# Mutating a nanobody against a PPC domain-containing protein

The target is a PPC domain-containing protein from the TACK group: MRFLESKLGRTFLVRLEHESDLLNSIKKIAEERGIQTAQFFAIGAVKKAAFSFYDQRAKKYIQEEVRGELELLSCLGNISKMEGKTIVHAHVALSDSRGKFYGGHLTEGTVVFAGEVSMTELMGPSLERKFDEVTGLNLFDL

The starting nanobody, numbered sequentially along its chain: QVQLQESGGGLVQPGGSLRLSCAASGTIIKENSMGWYRQAPGKERELVASIGYDGILIYAESVEGRFTISRDNVKNTLYLQMNSLKPEDTAMYYCRDFDTQSWGQGTQVTVSS

Backbone model:
């Protein structure tokens, strides 16, 4: 197990714009505030969800989309850096009016109806990601 | 500013192949996450495939195993190799630069029934 100790910094409570992209909005919060490392969660409702599943054997993401009114039960994630870029890593859980659940790795294409984000900056060295050959994923470089 | 120019679309029979190209200027694609979207008539634009600046791949379920995204960093060009084409692949195909949030003008792919 590898770890980095951090301390809580600023916390931002954000109301997302109607019909904005969830992923891009979270990235914009971090970039506009100069946030290098953070944890966040979001709740709300969406008009469309786009998310992917990691095929561990093929080492590829497979994208799915669900259209229609969905509750955003959770959007949990972190902000990190890779080669100077802001990386938003998040997973979403959603439900429809009949209680069917959807979710996965958040991608561009999730359209907000109403969204509320709580983002907490983590103080200390910038947390970088590095490609991991075993998993085929970009993991915390710890 | 950033410009993305798609080419390589056309008319093809089912089971055929095409290779789409997206020539980029005003941006360096090796530093960016890039992708292909498509839009069929009466439908919303949907992701087809993407390649991260770090090489991480995403494919739509409907094209996985048939399409391959790649890039040539020397030519600053993104590619989509489309094999085993089906009528449902008929759409306008667009190049996307995720970092600059830029779109190309699109190239039409038509798979005859």
């Amino acid at each position: 197990m590898r770890f980095l100790e951090s301390k809580l910094g600023r916390t931002f409570l954000v109301r997302l714009e109607h019909e904005s992209d969830l992923l891009n909005s979270i990235k914009k919060i971090a970039e506009e505030r100069g946030i290098q490392t953070a944890q966040f969660f979001a709740i709300g409702a969406v008009k469309k969800a786009a998310f992917s599943f990691y095929d561990q054997r093929a080492k590829k993401y497979i994208q799915e989309e669900v259209r229609g009114e969905l509750e955003l039960l959770s959007c949990l994630g972190n902000i990190s850096k890779m080669e100077g870029k802001t990386i938003v890593h998040a997973h979403v859980a959603l439900s429809d009016s009949r209680g069917k659940f959807y979710g996965g790795h958040l991608t561009e294409g999730t359209v907000v109806f109403a969204g509320e984000v709580s983002m907490t900056e983590l103080m200390g060295p910038s947390l970088e990601r590095k490609f991991d050959e075993v998993t085929g994923l970009n993991l915390f470089d710890l | 500013q950033v410009q993305l120019q798609e080419s390589g679309g056309g008319l093809v029979q089912p089971g055929g192949s095409l290779r789409l190209s997206c020539a980029a200027s005003g941006t360096i694609i090796k530093e960016n996450s890039m992708g292909w979207y498509r839009q069929a008539p009466g439908k919303e634009r949907e992701l087809v495939a993407s390649i991260g600046y770090d090489g991480i791949l995403i494919y739509a379920e409907s094209v996985e195993g048939r399409f391959t995204i790649s890039r040539d960093n020397v030519k600053n060009t993104l590619y989509l190799q489309m094999n085993s084409l089906k009528p449902e692949d008929t759409a306008m195909y667009y190049c996307r630069d995720f970092d600059t949030q830029s779109w190309g003008q699109g190239t039409q792919v038509t798979v005859s029934s």

Every structure and outcome here is a computed prediction, not a laboratory measurement.

1. What does L57N in CDR2 do to the baseline, the best design so far? Predicted affinity falls sharply, and the mutation is dropped. L57 makes a backbone hydrogen bond with target Y61, whereas asparagine hardly reaches that residue. The nanobody shifts, losing hydrogen bonds to target K85, E108 and N138 while forming a new one to E108 through its S33. Leucine may help hold this strand in place.

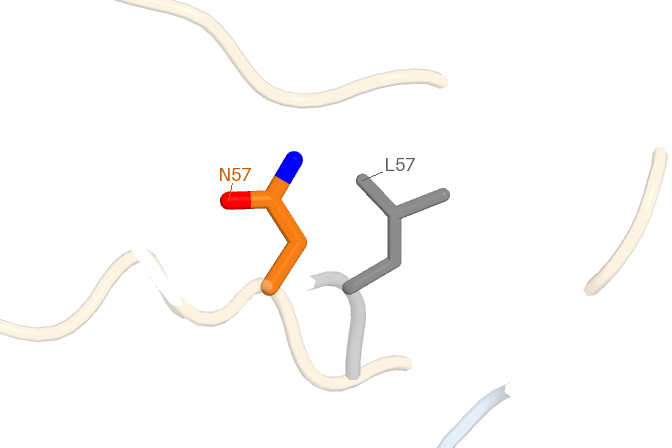
L57N, with no target residue near enough to draw; close-ups show old side chains in gray, new ones in orange and target residues in blue. Dashes in these pictures mark polar contacts in a single prediction; only those that persist from model to model count as bonds in the text.

2. How does I56L+F98L, spanning CDR2 and CDR3, compare? Predicted binding is essentially unchanged, so the baseline stays. I56 rests against target Y61 and F131, and F98 against target E108. The leucines only graze Y61 and E108, which suggests that the original packing is dispensable.

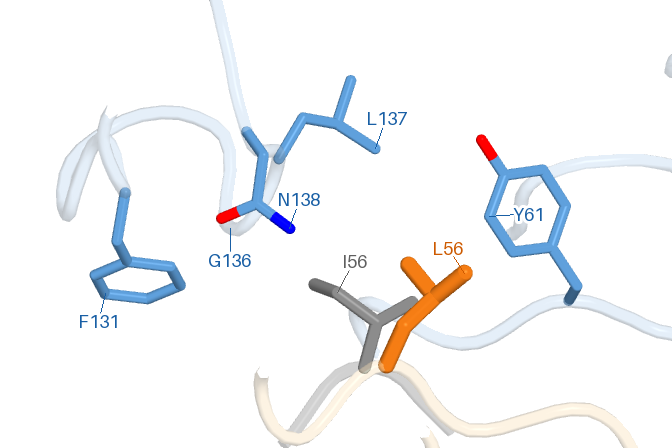
I56L near target Y61, F131 and N138.

3. What happens with Y59W in CDR2? Predicted affinity holds level, and tyrosine stays. Both rings lie against target K60, and both residues form backbone hydrogen bonds with target Y61 and Q63. The larger ring fits but adds no new contact.

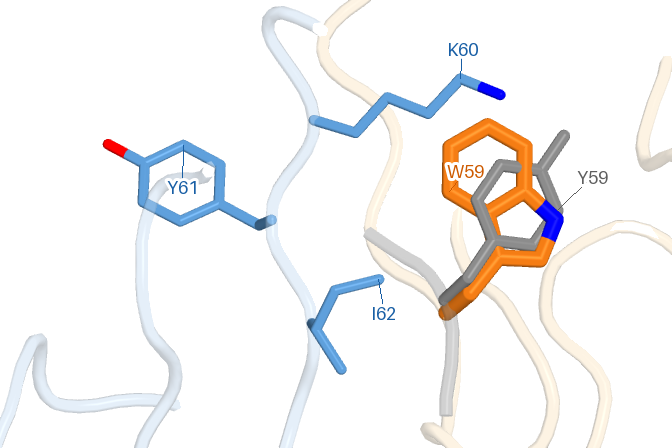
Y59W with target K60, Y61 and I62.

4. And E31W, in CDR1? It ties with the baseline in silico and is not kept. Position 31 hydrogen-bonds to target K85 through its own backbone, which tryptophan does just as glutamate did. The side chain seems to matter little.

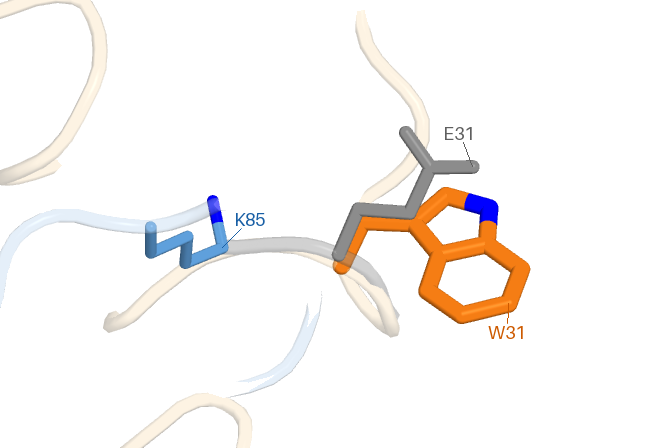
E31W beside target K85.

5. Where does N32W+I58V, in CDR1 and CDR2, leave the design? Predicted affinity is lower, and both mutations are discarded. N32 hydrogen-bonds to target K85, but tryptophan finds no stable partner. Valine preserves the contact of I58 with target Y61. The missing hydrogen bond is the likelier cause, though neither mutation is tested alone.

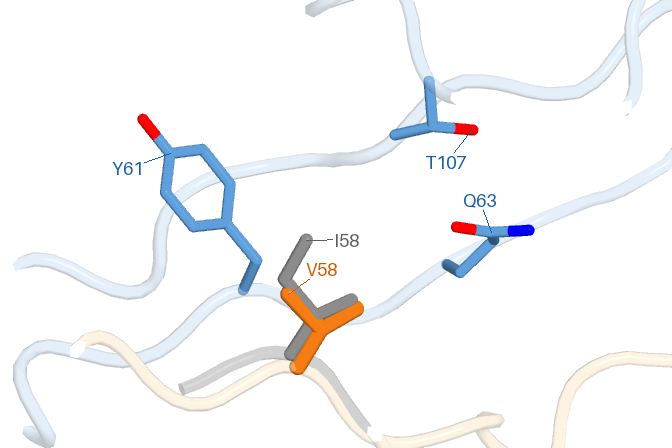
I58V with target Y61, Q63 and T107.

6. What comes of I56E+F98K, in CDR2 and CDR3? Predicted binding is improved, and this pair enters the baseline. E56 still lies against target Y61 but gives up F131. K98 makes only glancing contact with target E108, although its positive charge should suit that acidic neighbor. Elsewhere, nanobody Y53 gains a hydrogen bond to the backbone of target M82, and nanobody E61 pairs backbones with target Q63. That pairing also appears in trials 2 and 4 without benefit. Neither mutation can be credited separately.

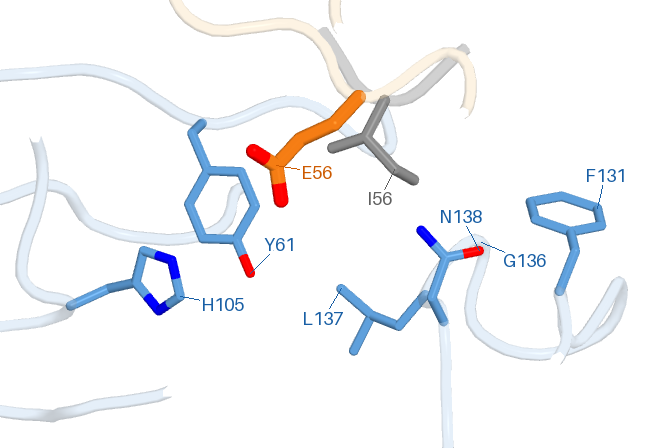
I56E among target Y61, H105, F131 and N138.

7. How does Y59F in CDR2 fare? Predicted affinity is about the same, so tyrosine remains. Phenylalanine keeps the contact with target K60 and the backbone bonds to target Y61 and Q63. The hydroxyl appears unnecessary, and all three aromatic residues tried serve similarly.

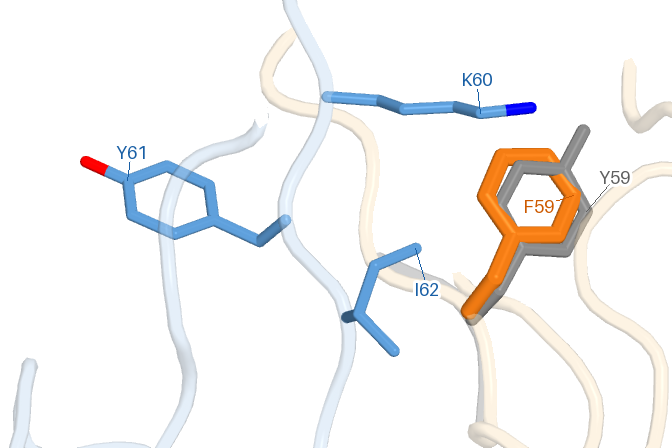
Y59F with target K60, Y61 and I62.

8. What is the effect of D99F in CDR3? Predicted affinity drops steeply, and the baseline stands. D99 forms a salt bridge with target K85, while phenylalanine merely brushes target K27. Nearby contacts rearrange, with nanobody K30 replacing E31 as the backbone partner of K85. An uncharged ring is probably a poor substitute for a carboxylate facing lysine.

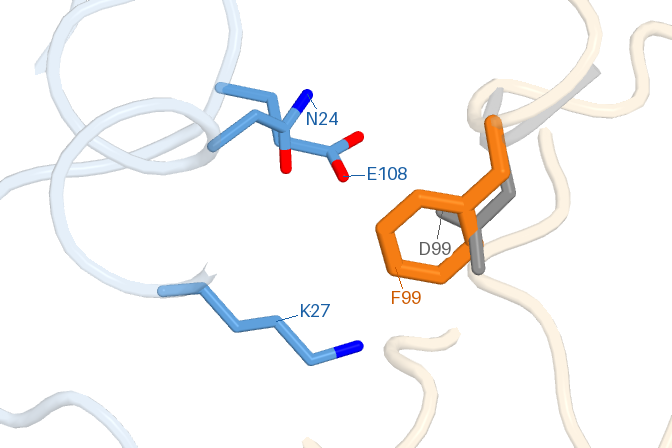
D99F with target N24, K27 and E108, the old binder overlaid on the new pose.

9. What about D99G at the same position? It underperforms in silico and is set aside. Glycine has no side chain to bridge to target K85 and makes no lasting contact. Since the loss occurs without added bulk, the missing salt bridge probably matters in itself.

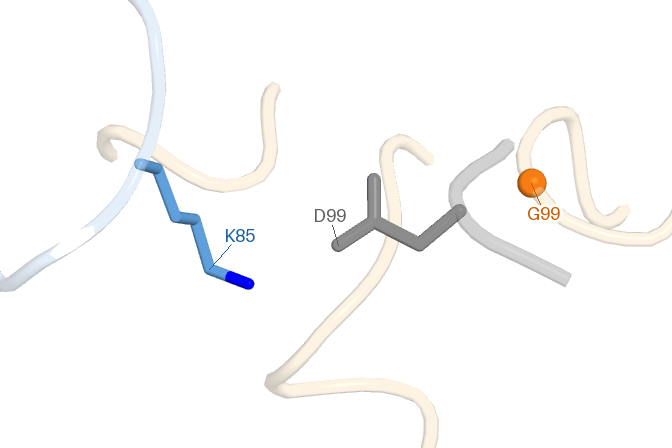
D99G beside target K85.

10. How does the design respond to I58P in CDR2? Predicted binding is greatly reduced, and isoleucine stays. I58 leans on target Y61, between nanobody L57 and Y59, which both bond to the target's backbone. With proline, no reliable binding arrangement emerges. Its ring restricts the backbone and may distort this paired strand.

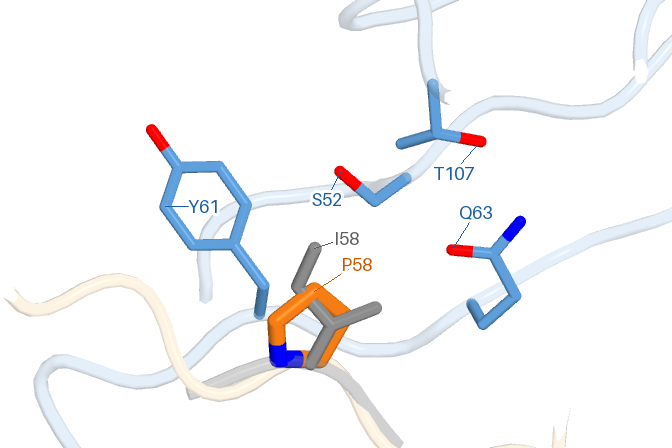
I58P with target S52, Y61, Q63 and T107.

11. What follows from I58T+Y59P on that strand? Predicted affinity is far lower, so the pair is rejected. The modelled complex is too uncertain to show new contacts. Proline lacks the amide hydrogen that Y59 can contribute to its pairing with target Y61 and Q63, a plausible cause. Threonine also puts a polar group where I58 meets Y61, and may share responsibility.

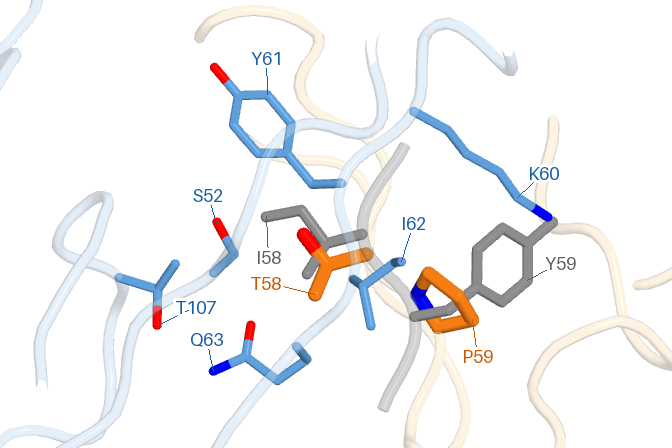
I58T+Y59P with target S52, K60, Y61, I62, Q63 and T107.

12. How does R96H in CDR3 turn out? Predicted affinity falls, and arginine is retained. R96 forms a salt bridge with target E108, but histidine holds no steady contact. Being shorter and mostly neutral, it likely lacks both the reach and the charge.

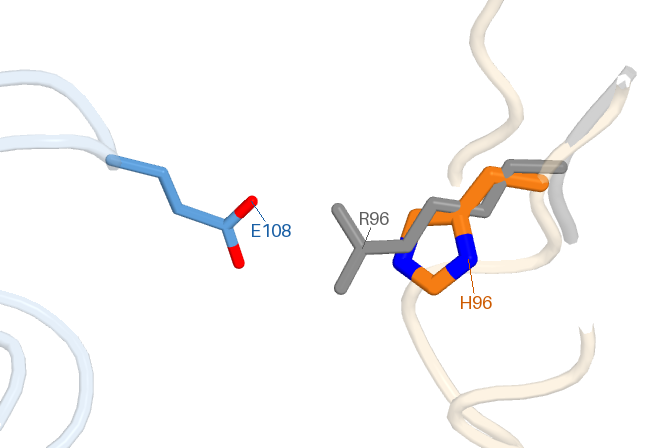
R96H beside target E108.

13. What does D99N in CDR3 bring? Predicted binding is reduced, leaving the baseline as it is. Asparagine is close to aspartate in shape, yet it loses the salt bridge to target K85, and new hydrogen bonds elsewhere do not compensate. Together with trials 8 and 9, this points to a need for negative charge.

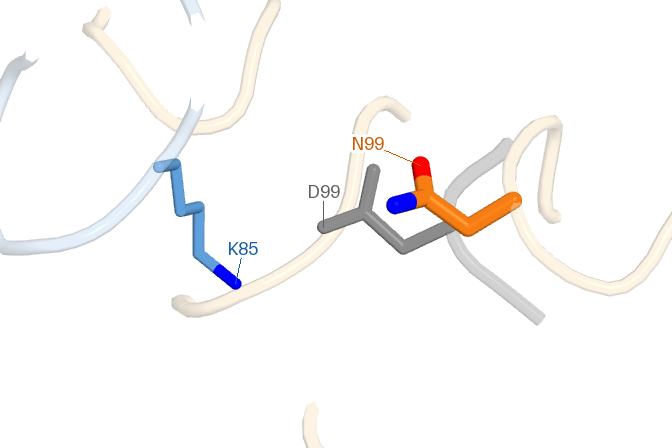
D99N beside target K85.

14. What is the result of Y53F in CDR2? It outperforms the baseline in silico and is carried forward. Y53 touches target K85 and hydrogen-bonds to the backbone of target M82. Phenylalanine gives up that bond but nestles against M82, K85 and I87, while nanobody N32 regains its hydrogen bond to K85. Without the hydroxyl, the ring may settle better onto this largely nonpolar patch.

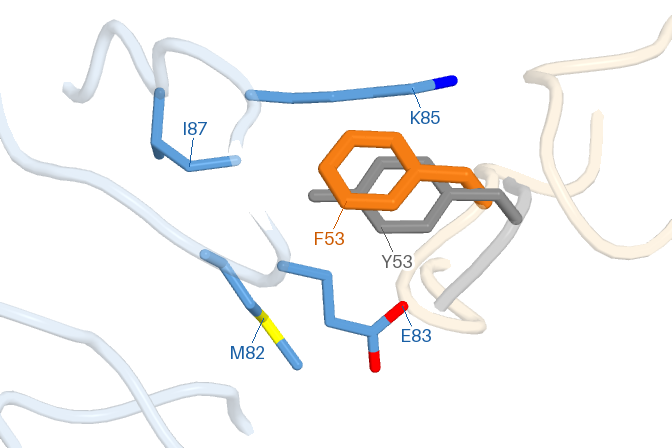
Y53F with target M82, E83, K85 and I87.

15. And F53R, at the same site? Predicted affinity is much lower, so phenylalanine stays. Arginine loses the ring's contacts with target M82 and I87 and brings a positive charge close to target K85, whose hydrogen bond with nanobody N32 disappears. Lost packing and charge repulsion probably both contribute.

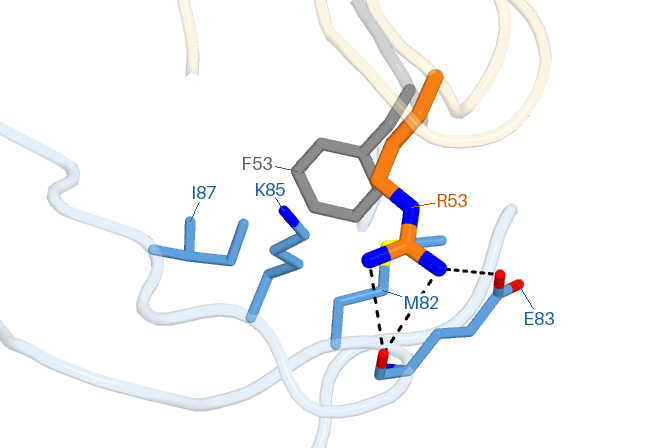
F53R with target M82, E83, K85 and I87.

16. How does D54K+R96Q, in CDR2 and CDR3, perform? Predicted affinity falls, and neither mutation is adopted. K54 still touches target M82 and gains a salt bridge with target E83, but forfeits the hydrogen bonds D54 makes to target N138. Q96 loses the salt bridge to target E108. That loss could suffice, judging from trial 12, so the effect of D54K alone is unknown.

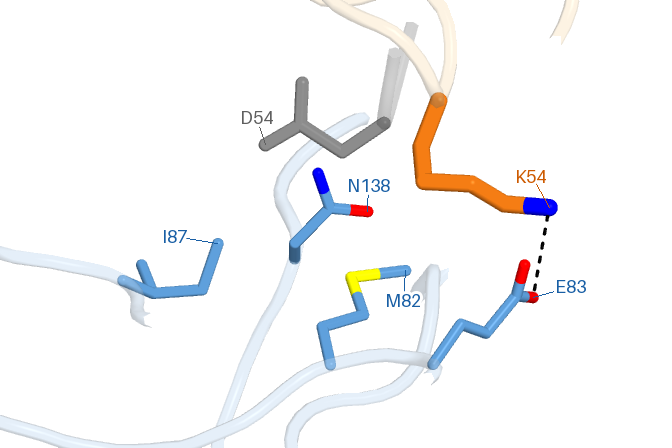
D54K with target M82, E83, I87 and N138.

The best design overall carries Y53F+I56E+F98K. Its predicted affinity is far higher than that of the starting nanobody, and its interface is modelled with confidence, with K98 now forming a salt bridge to target E108.

Its sequence is: QVQLQESGGGLVQPGGSLRLSCAASGTIIKENSMGWYRQAPGKERELVASIGFDGELIYAESVEGRFTISRDNVKNTLYLQMNSLKPEDTAMYYCRDKDTQSWGQGTQVTVSS

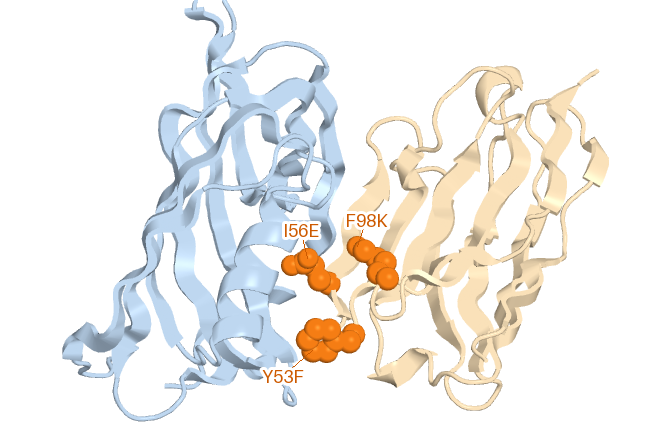
The final complex, with the target in pale blue, the nanobody in pale orange and the side chains that differ from the start as orange spheres.

The predictions favor a nanobody whose residues 57 to 59 run along target K60 to Q63, held by backbone hydrogen bonds. They favor leucine over asparagine at 57 and accept any of the three aromatic residues tried at 59, while both designs with proline in this strand fare very poorly. Against target M82, K85 and I87, the preferred residue at 53 is a nonpolar ring, with arginine to be avoided.

Complementary charges appear to anchor CDR3: aspartate at 99 for target K85, and arginine at 96 for target E108. Glutamate at 56 and lysine at 98 are favored as a pair, and on weaker evidence the hydrogen-bonding N32 and D54 are worth keeping. Position 31 tolerates a large change, but the predictions argue against neutralizing either 96 or 99.